The site on Halomonas L-ectoine synthase posed a mixed chemical problem. Its loops and strands placed aromatic and aliphatic side chains beside charged ones, so a binder had to cover greasy surfaces while finding partners for nearby charges. All structures and binding changes described here were computed, not measured in a laboratory.

Target sequence: MKVWSKSELRNSFQHVDNHNFDSYRLLVSDDGAQYSVHDTVIRSGETLNICYKHQEEFVYMVSGTGYVYDCFSGVRHELSPGVCYYLSIGDEHELHAITDLRGICVFTPPTRGDEVHDDTGGYPAINDLVE

Starting minibinder, 72 residues long: SRAANAFAVRLSKGDRQKVRDWQAHGRNPEAGEKLSRHLEEAIEYQVRENPDMSPEGRRLLAELQRLLKEVQ

Predicted starting complex, target first:
Amino acid sequence: MKVWSKSELRNSFQHVDNHNFDSYRLLVSDDGAQYSVHDTVIRSGETLNICYKHQEEFVYMVSGTGYVYDCFSGVRHELSPGVCYYLSIGDEHELHAITDLRGICVFTPPTRGDEVHDDTGGYPAINDLVE
Amino acid sequence: SRAANAFAVRLSKGDRQKVRDWQAHGRNPEAGEKLSRHLEEAIEYQVRENPDMSPEGRRLLAELQRLLKEVQ
């Protein structure tokens, strides 16, 4: 059993803070679970183009407003506290933060927590997702 | 298998629904292009990784090819 707080992760490889987002990788593959968990804030006005080629993701919206655009159907889905969305592997989407948009993100198989060190939207994604 | 790309293994799941959603929401040309590339990648993977394709594999391939034609 492990117990920790978000503040204990500050200034570690499990805390990624940049122009686009502020993300705490609360649970990572080295912890031994079959999933990982991130607490991520996408900064107001930011747009991320995302496609995870190696993980599924479940997202629970904690605070803020925005929308997710489904690149395969062309549908915009509004995001607000309590809204959830699920991404199968390869589901190309755009994440749009209207306000600071905070979510709890669950990945399976788990992320290492250090794969994303820049603002490229760059969890291991297909390079052809940037438009 | 260990070399199985999880991307390709999961492409048949929900692919019909992706095409249906695209059709129901105005057949957006930009979304259709992306969906076509997604289906083409799934087809290519199935052909490459299954040289001795089973009857089930042939049915999956035929389904993906039909879905691609619906988006094109």
């Amino acid at each position: 059993m492990k117990v920790w707080s978000k503040s204990e992760l500050r200034n570690s490889f499990q805390h990624v803070d940049n122009h686009n987002f502020d993300s705490y990788r609360l649970l990572v593959s080295d912890d031994g679970a079959q999933y990982s968990v991130h607490d991520t804030v996408i900064r107001s006005g930011e747009t991320l183009n995302i496609c995870y080629k190696h993980q599924e993701e479940f997202v629970y919206m904690v605070s803020g407003t925005g929308y997710v655009y489904d690149c395969f159907s062309g549908v915009r889905h509004e995001l607000s506290p309590g809204v959830c969305y699920y991404l199968s592997i390869g589901d190309e989407h755009e994440l749009h933060a209207i306000t600071d948009l905070r979510g709890i993100c669950v990945f399976t198989p788990p992320t290492r927590g250090d794969e994303v060190h820049d603002d490229t939207g760059g969890y291991p994604a297909i390079n052809d997702l940037v438009e | 298998s260990r070399a199985a790309n999880a991307f390709a293994v999961r492409l048949s799941k929900g692919d019909r629904q992706k095409v249906r959603d695209w059709q129901a929401h105005g057949r957006n040309p930009e979304a259709g292009e992306k969906l076509s590339r997604h289906l083409e990648e799934a087809i290519e993977y199935q052909v490459r990784e299954n040289p001795d394709m089973s009857p089930e594999g042939r049915r999956l391939l035929a389904e993906l090819q039909r879905l691609l034609k619906e988006v094109q």

At the start, the binder's Lys18, Ala31, Lys34, Leu35 and His38 surrounded target Phe72. Binder Lys18, Lys34 and Glu41 formed salt bridges with target Asp91, Glu92 and Lys53, respectively. Along the binder's first helix, Phe7 met target Lys53 and Ile89, Trp22 met target Ser73, and His25 met target Val75. Below, residues belong to the binder unless marked as the target's, and the working design is the best one found up to that point.

## Step 1: Positions 6, 10, 18 and 37

Ala6→Ser, Arg10→Ala, Lys18→Tyr and Arg37→Phe, compared with the starting design, were predicted to reduce affinity sharply. No reliable complex emerged. Losing the salt bridge from Lys18 to target Asp91 was a plausible cause, since the other three residues had made little or no contact, but a combined change could not establish that.

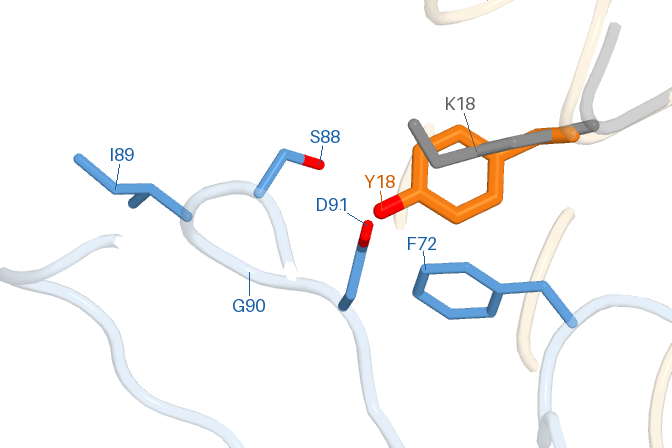
Lys18→Tyr overlaid on the earlier pose near target Phe72 and Asp91, with the old side chain gray, the new one orange and target residues blue. These views use one predicted model apiece and draw its polar contacts as dashes; the description keeps to bonds found in a majority of the models.

## Step 2: Position 35

As I read the prediction, Leu35→Met was a large loss for binding. Leucine had rested against target Phe72, whereas the variant could not be placed with confidence. Methionine is also hydrophobic, but longer and more flexible, which suggested that shape mattered here.

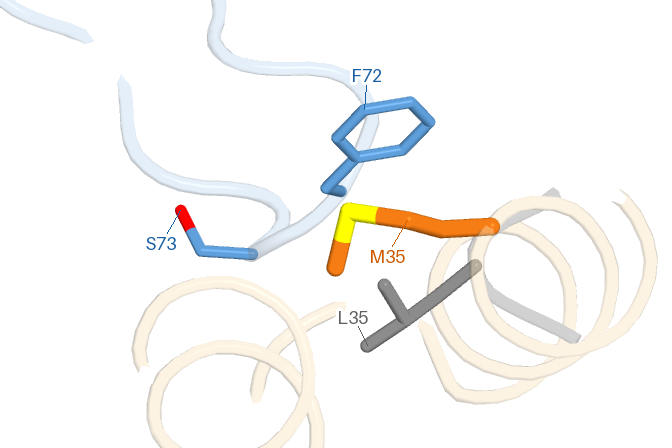
Leu35→Met overlaid on the earlier pose beside target Phe72 and Ser73.

## Step 3: Position 34

The bottom line on Lys34→Arg was improved predicted binding. Arginine kept the contact with target Phe72 and the salt bridge to target Glu92, and also reached target Cys71. Its broad guanidinium group probably covered more of the loop while supplying the same charge. This variant became the working design.

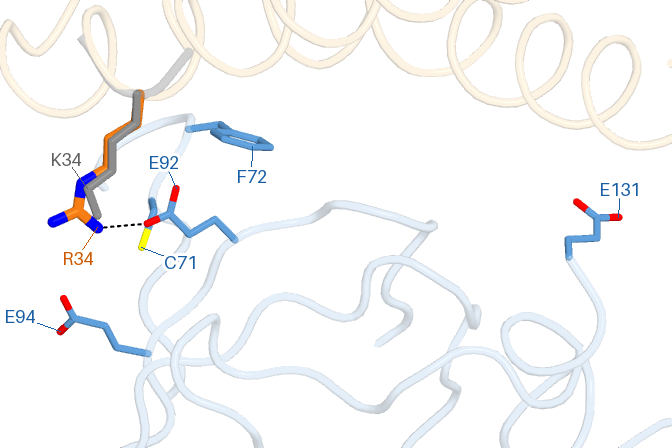
Lys34→Arg with target Cys71, Phe72 and Glu92.

## Step 4: Position 25

With His25→Asn, predicted binding went down. Asparagine still touched target Val75, although the distant Arg10 lost its packing against target Glu56. The local contacts offered no clear explanation, and the working design kept histidine.

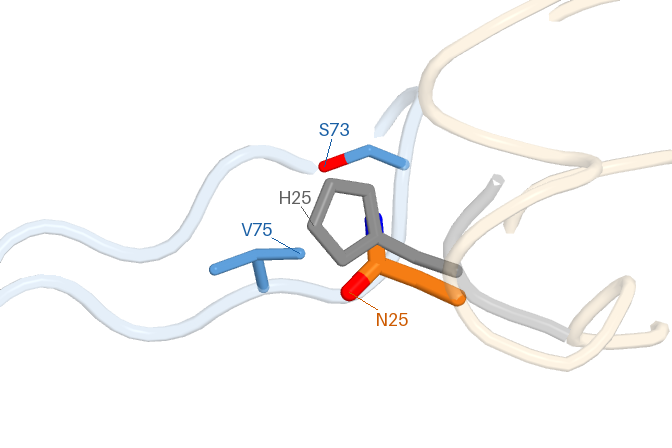
His25→Asn beside target Ser73 and Val75.

## Step 5: Positions 7, 25, 31 and 65

The computed effect of Phe7→Glu, His25→Asn, Ala31→Pro and Gln65→Arg on binding was strongly unfavorable. The binder had no dependable placement. Proline may have distorted the second helix beside target Phe72 and Ser73, and glutamate was a poor chemical match for target Ile89, but neither was tested alone.

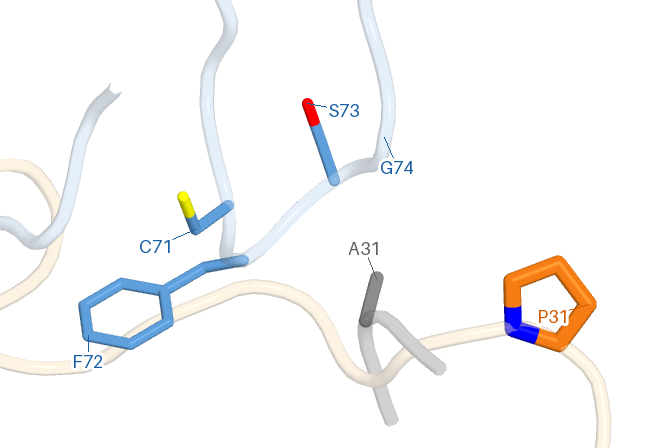
Ala31→Pro superimposed on the earlier pose near target Phe72 and Ser73.

## Step 6: Position 34

The binding call for Arg34→Met was a large predicted loss. Arginine had touched target Cys71 and Phe72 while pairing with target Glu92, and without it the complex became uncertain. Methionine offered length but no charge, pointing to the salt bridge as an important anchor.

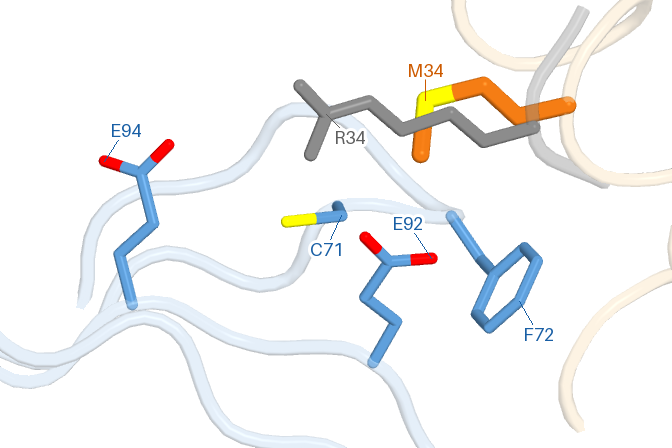
Arg34→Met with target Cys71, Phe72 and Glu92.

## Step 7: Position 10

Arg10→Tyr, compared with the working design, was predicted to reduce affinity. Tyrosine lay against target Glu56, Ser88 and Ile89 and hydrogen-bonded to target Tyr86, but gave up arginine's salt bridge to target Glu56. The wider contact apparently did not repay the lost charge pairing.

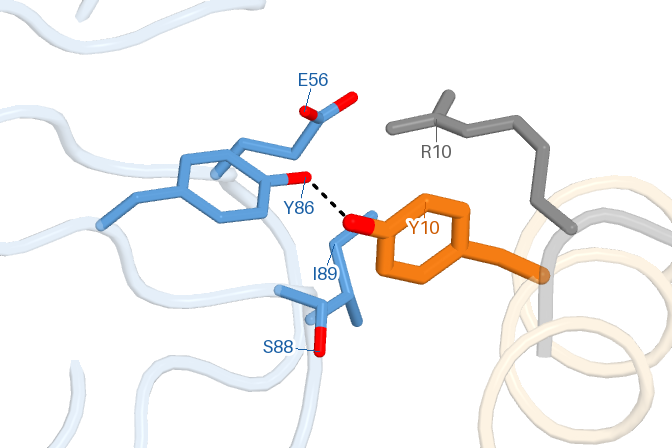
Arg10→Tyr among target Glu56, Tyr86, Ser88 and Ile89.

## Step 8: Position 69

To my eye, Lys69→Arg was a non-event for predicted binding. Neither side chain engaged the target steadily from the third helix. Elsewhere, Phe7 left target Ile89 and Glu41 lost its salt bridge to target Lys53, at no evident cost. The working design stayed unchanged.

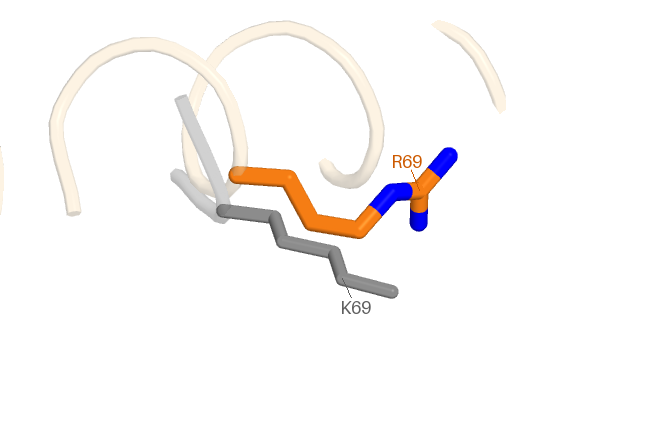
Lys69→Arg, with no target residue close enough to draw.

## Step 9: Position 35

The upshot of Leu35→Arg was far poorer predicted binding. No trustworthy arrangement replaced the one with leucine against target Phe72. Burying a long, charged side chain in that nonpolar contact was probably costly, and, as with methionine, leucine's shape was lost.

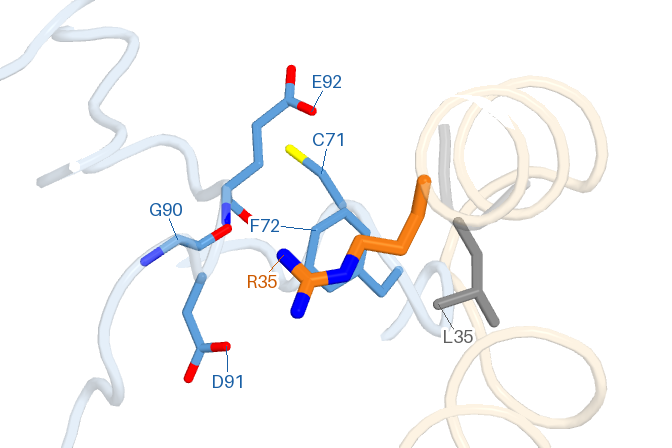
Leu35→Arg overlaid on the earlier pose near target Phe72, Asp91 and Glu92.

## Step 10: Position 7

With Phe7→Ala, predicted binding stayed about level. Alanine no longer reached target Ile89, and Arg10 stopped packing against target Glu56. The aromatic ring therefore seemed dispensable in this background, although the working design retained it.

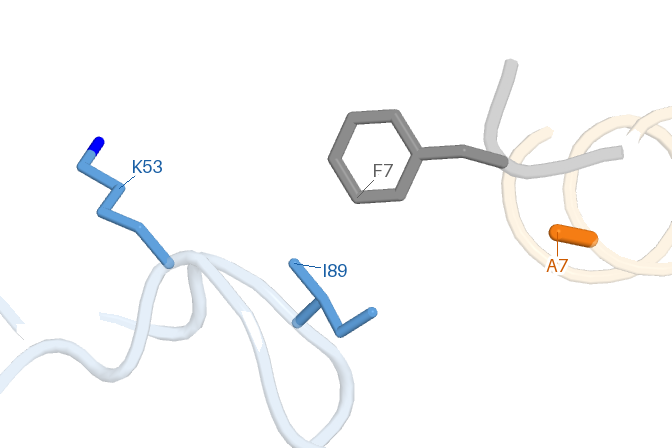
Phe7→Ala beside target Lys53 and Ile89.

## Step 11: Position 31

The modelled effect of Ala31→Trp on binding was highly unfavorable. Tryptophan kept contact with target Phe72 and exchanged target Ser73 for target Tyr69 and Cys71. The first helix gained contacts with target His54 and Ile89, but His38 came away from target Phe72. The bulky indole may have shifted the binder out of a better fit.

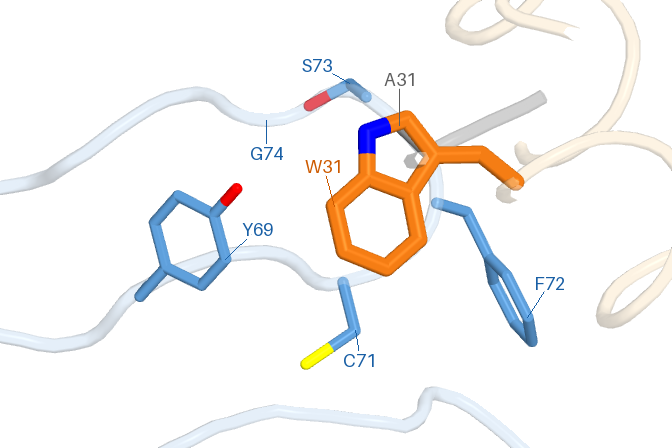
Ala31→Trp with target Tyr69, Cys71, Phe72 and Ser73.

## Step 12: Positions 28, 34, 35 and 38

The call for Asn28→Leu, Arg34→Ile, Leu35→Ile and His38→Leu was a heavy loss in predicted binding. The binder's position was left unresolved. Much of the surface around target Phe72 changed at once, and target Glu92 lost its charged partner. Added hydrophobicity apparently could not substitute for those interactions.

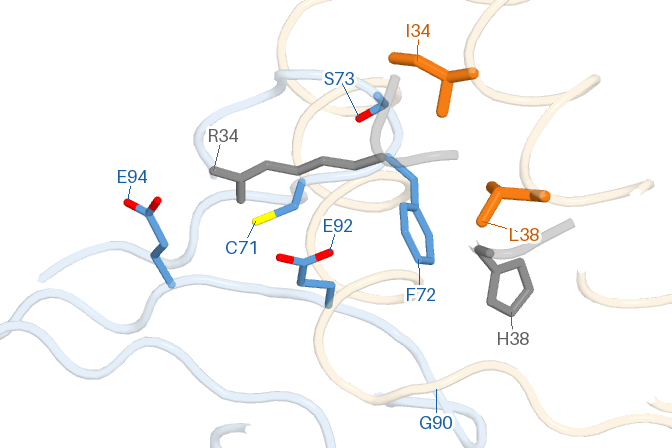
Arg34→Ile and His38→Leu superimposed on the earlier pose near target Phe72, Gly90 and Glu92.

## Step 13: Positions 7, 10, 28 and 34

Phe7→Leu, Arg10→Leu, Asn28→Lys and Arg34→Gln were predicted to weaken affinity greatly relative to the working design. No convincing complex was obtained. The arginines paired with target Glu56 and Glu92 both became neutral, a likely contributor given the earlier single mutations at those positions.

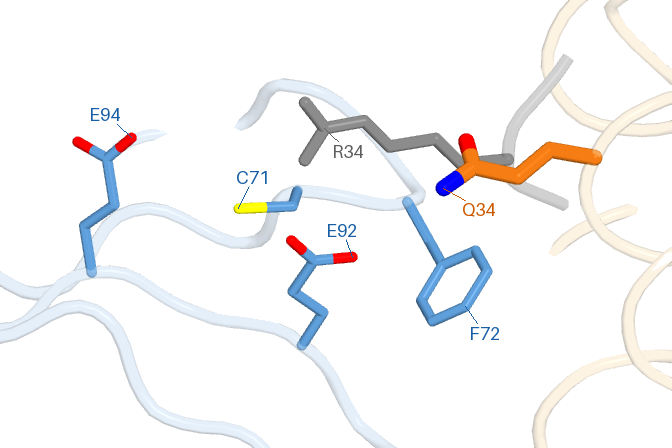
Arg34→Gln with target Cys71, Phe72 and Glu92.

## Step 14: Positions 10, 18, 21 and 31

As I saw it, Arg10→Leu, Lys18→Phe, Asp21→Gln and Ala31→Gln amounted to a major loss for modelled binding. The new contacts could not be read reliably. Removing the positive partners of target Glu56 and Asp91 may have hurt, as may putting a long glutamine beside target Phe72.

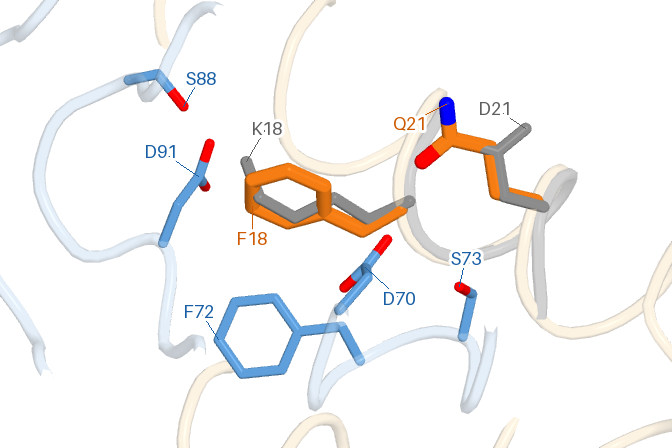
Lys18→Phe and Asp21→Gln overlaid on the earlier pose near target Asp70, Phe72 and Asp91.

## Step 15: Positions 7, 18, 21 and 35

The bottom line on Phe7→Arg, Lys18→Asn, Asp21→Thr and Leu35→Tyr was much poorer expected binding. The variant found no well-defined position. Short, neutral asparagine could not reproduce the salt bridge to target Asp91, and tyrosine may have crowded target Phe72, though their separate effects remained unknown.

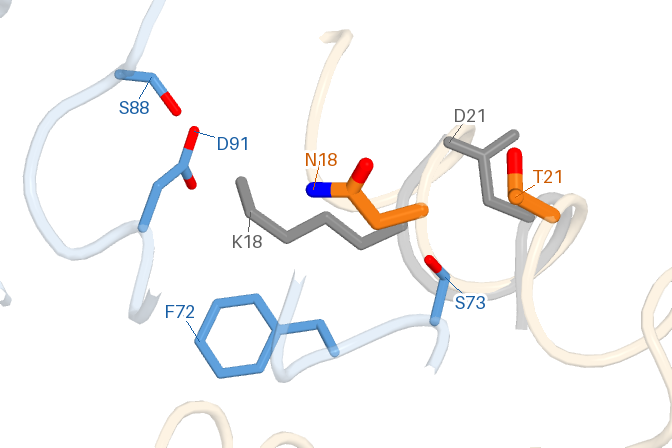
Lys18→Asn and Asp21→Thr laid onto the earlier pose near target Phe72, Ser73 and Asp91.

## Step 16: Position 28

With Asn28→Met, predicted binding fell steeply. This loop residue had only grazed target Tyr69 and Ser73, yet replacing it left the whole complex in doubt. Those contacts did not explain the result. Asparagine readily adopts turn conformations, so it may have helped shape the binder's loop.

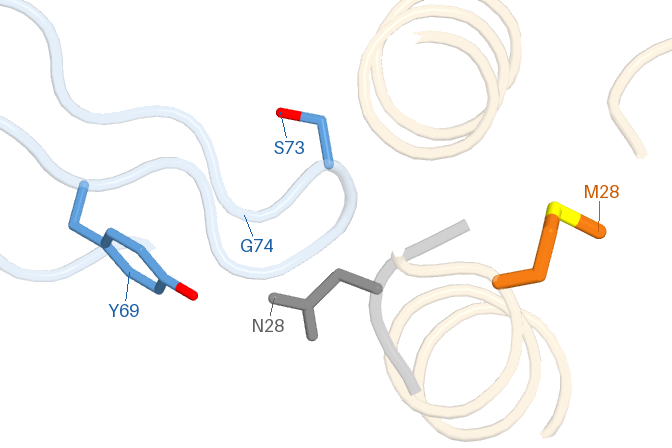
Asn28→Met overlaid on the earlier pose near target Tyr69, Ser73 and Gly74.

## Step 17: Positions 12, 25, 31 and 69

The computed effect of Ser12→Leu, His25→Asn, Ala31→Asn and Lys69→Arg on binding was strongly favorable. Asn31 preserved alanine's contacts with target Phe72 and Ser73 while adding hydrogen bonds to target Tyr69 and the backbone of target Cys71. Asn25 stayed against target Val75, and positions 12 and 69 remained without steady contact.

Elsewhere, Arg10 and Leu11 settled against target Ile89, and Lys18 hydrogen-bonded to that residue's backbone, while Arg10 lost its packing against target Glu56. Asn31 was an appealing explanation, since a compact amide can satisfy a loop's polar groups with little bulk. However, neither it nor Leu12 was tested alone, and Asn25 by itself had lowered predicted binding. The gain belonged to the combination, and all four mutations entered the working design.

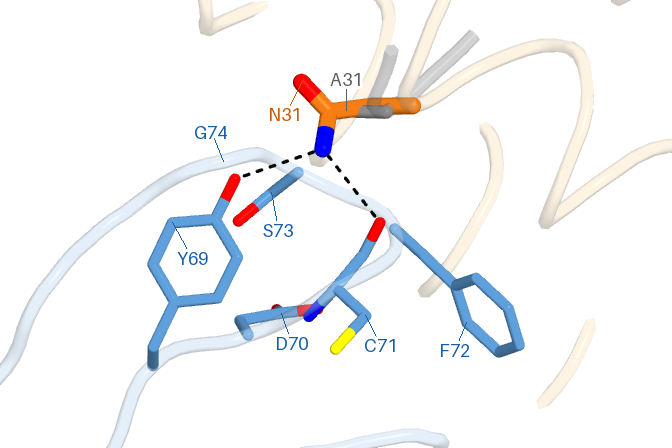
Ala31→Asn with target Tyr69, Cys71, Phe72 and Ser73.

## Step 18: Position 7

The binding call for Phe7→Thr was a large predicted loss. Threonine lost touch with target Ile89, as did Arg10, and Lys18 lost its hydrogen bond to that residue's backbone. A new hydrogen bond from Asn25 to the backbone of target Ser73 did not compensate. Because alanine had been tolerated earlier, the ring may have mattered more in this background, or beta-branched threonine may have suited the helix poorly.

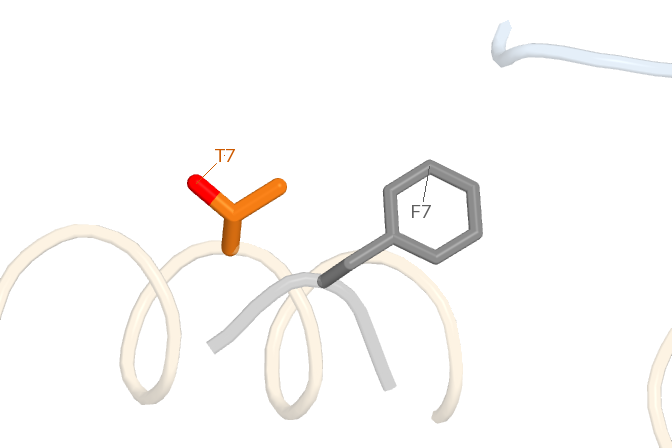
Phe7→Thr, with the old binder laid onto the new pose and no target residue near enough to draw.

## Step 19: Positions 7, 13, 20 and 21

Phe7→Leu, Lys13→Arg, Arg20→Glu and Asp21→Thr, compared with the working design, were predicted to reduce affinity. Thr21 removed a negative charge near target Asp70 and touched target Ser73, while positions 13 and 20 made no steady contact. However, position 7, Arg10, Leu11 and Lys18 all lost their interactions with target Ile89. That resembled the preceding step and may have outweighed any relief of charge repulsion. These mutations were not kept.

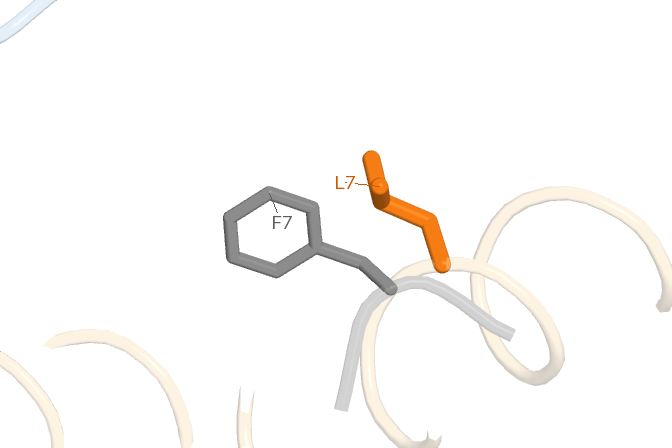
Phe7→Leu, with the old binder superimposed on the new pose and no target residue within drawing range.

## The resulting design

The best design came from step 17 and was predicted to bind far better than the start, with a confidently modelled interface. It carried Ser12→Leu, His25→Asn, Ala31→Asn, Lys34→Arg and Lys69→Arg.

Final sequence: SRAANAFAVRLLKGDRQKVRDWQANGRNPENGERLSRHLEEAIEYQVRENPDMSPEGRRLLAELQRLLREVQ

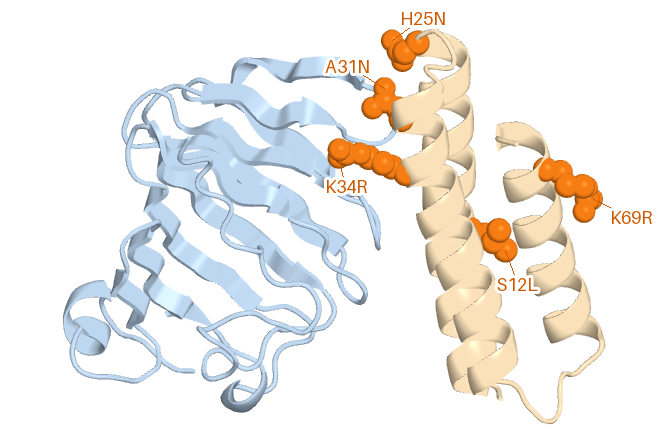
The whole final complex, with the target pale blue, the binder pale orange and side chains that differ from the start as orange spheres.

The predictions favored a close fit around target Phe72, built from Lys18, Asn31, Arg34, Leu35 and His38. Position 35 preferred leucine even to methionine. At position 31, the best combination used a compact amide that hydrogen-bonded to the target. Around this core, the predictions favored positive side chains facing acidic ones: Arg34 with target Glu92, Arg10 with target Glu56 and, though never mutated alone, Lys18 with target Asp91. A second patch, at target Ile89, was covered by Phe7, Arg10 and Leu11, with phenylalanine preferred in the final background.

The predictions argued against neutralizing those charges, placing tryptophan at position 31, or giving up loop Asn28 for a hydrophobic residue. They favored adding contacts while preserving both the fit around target Phe72 and the salt bridges to the target's acidic residues.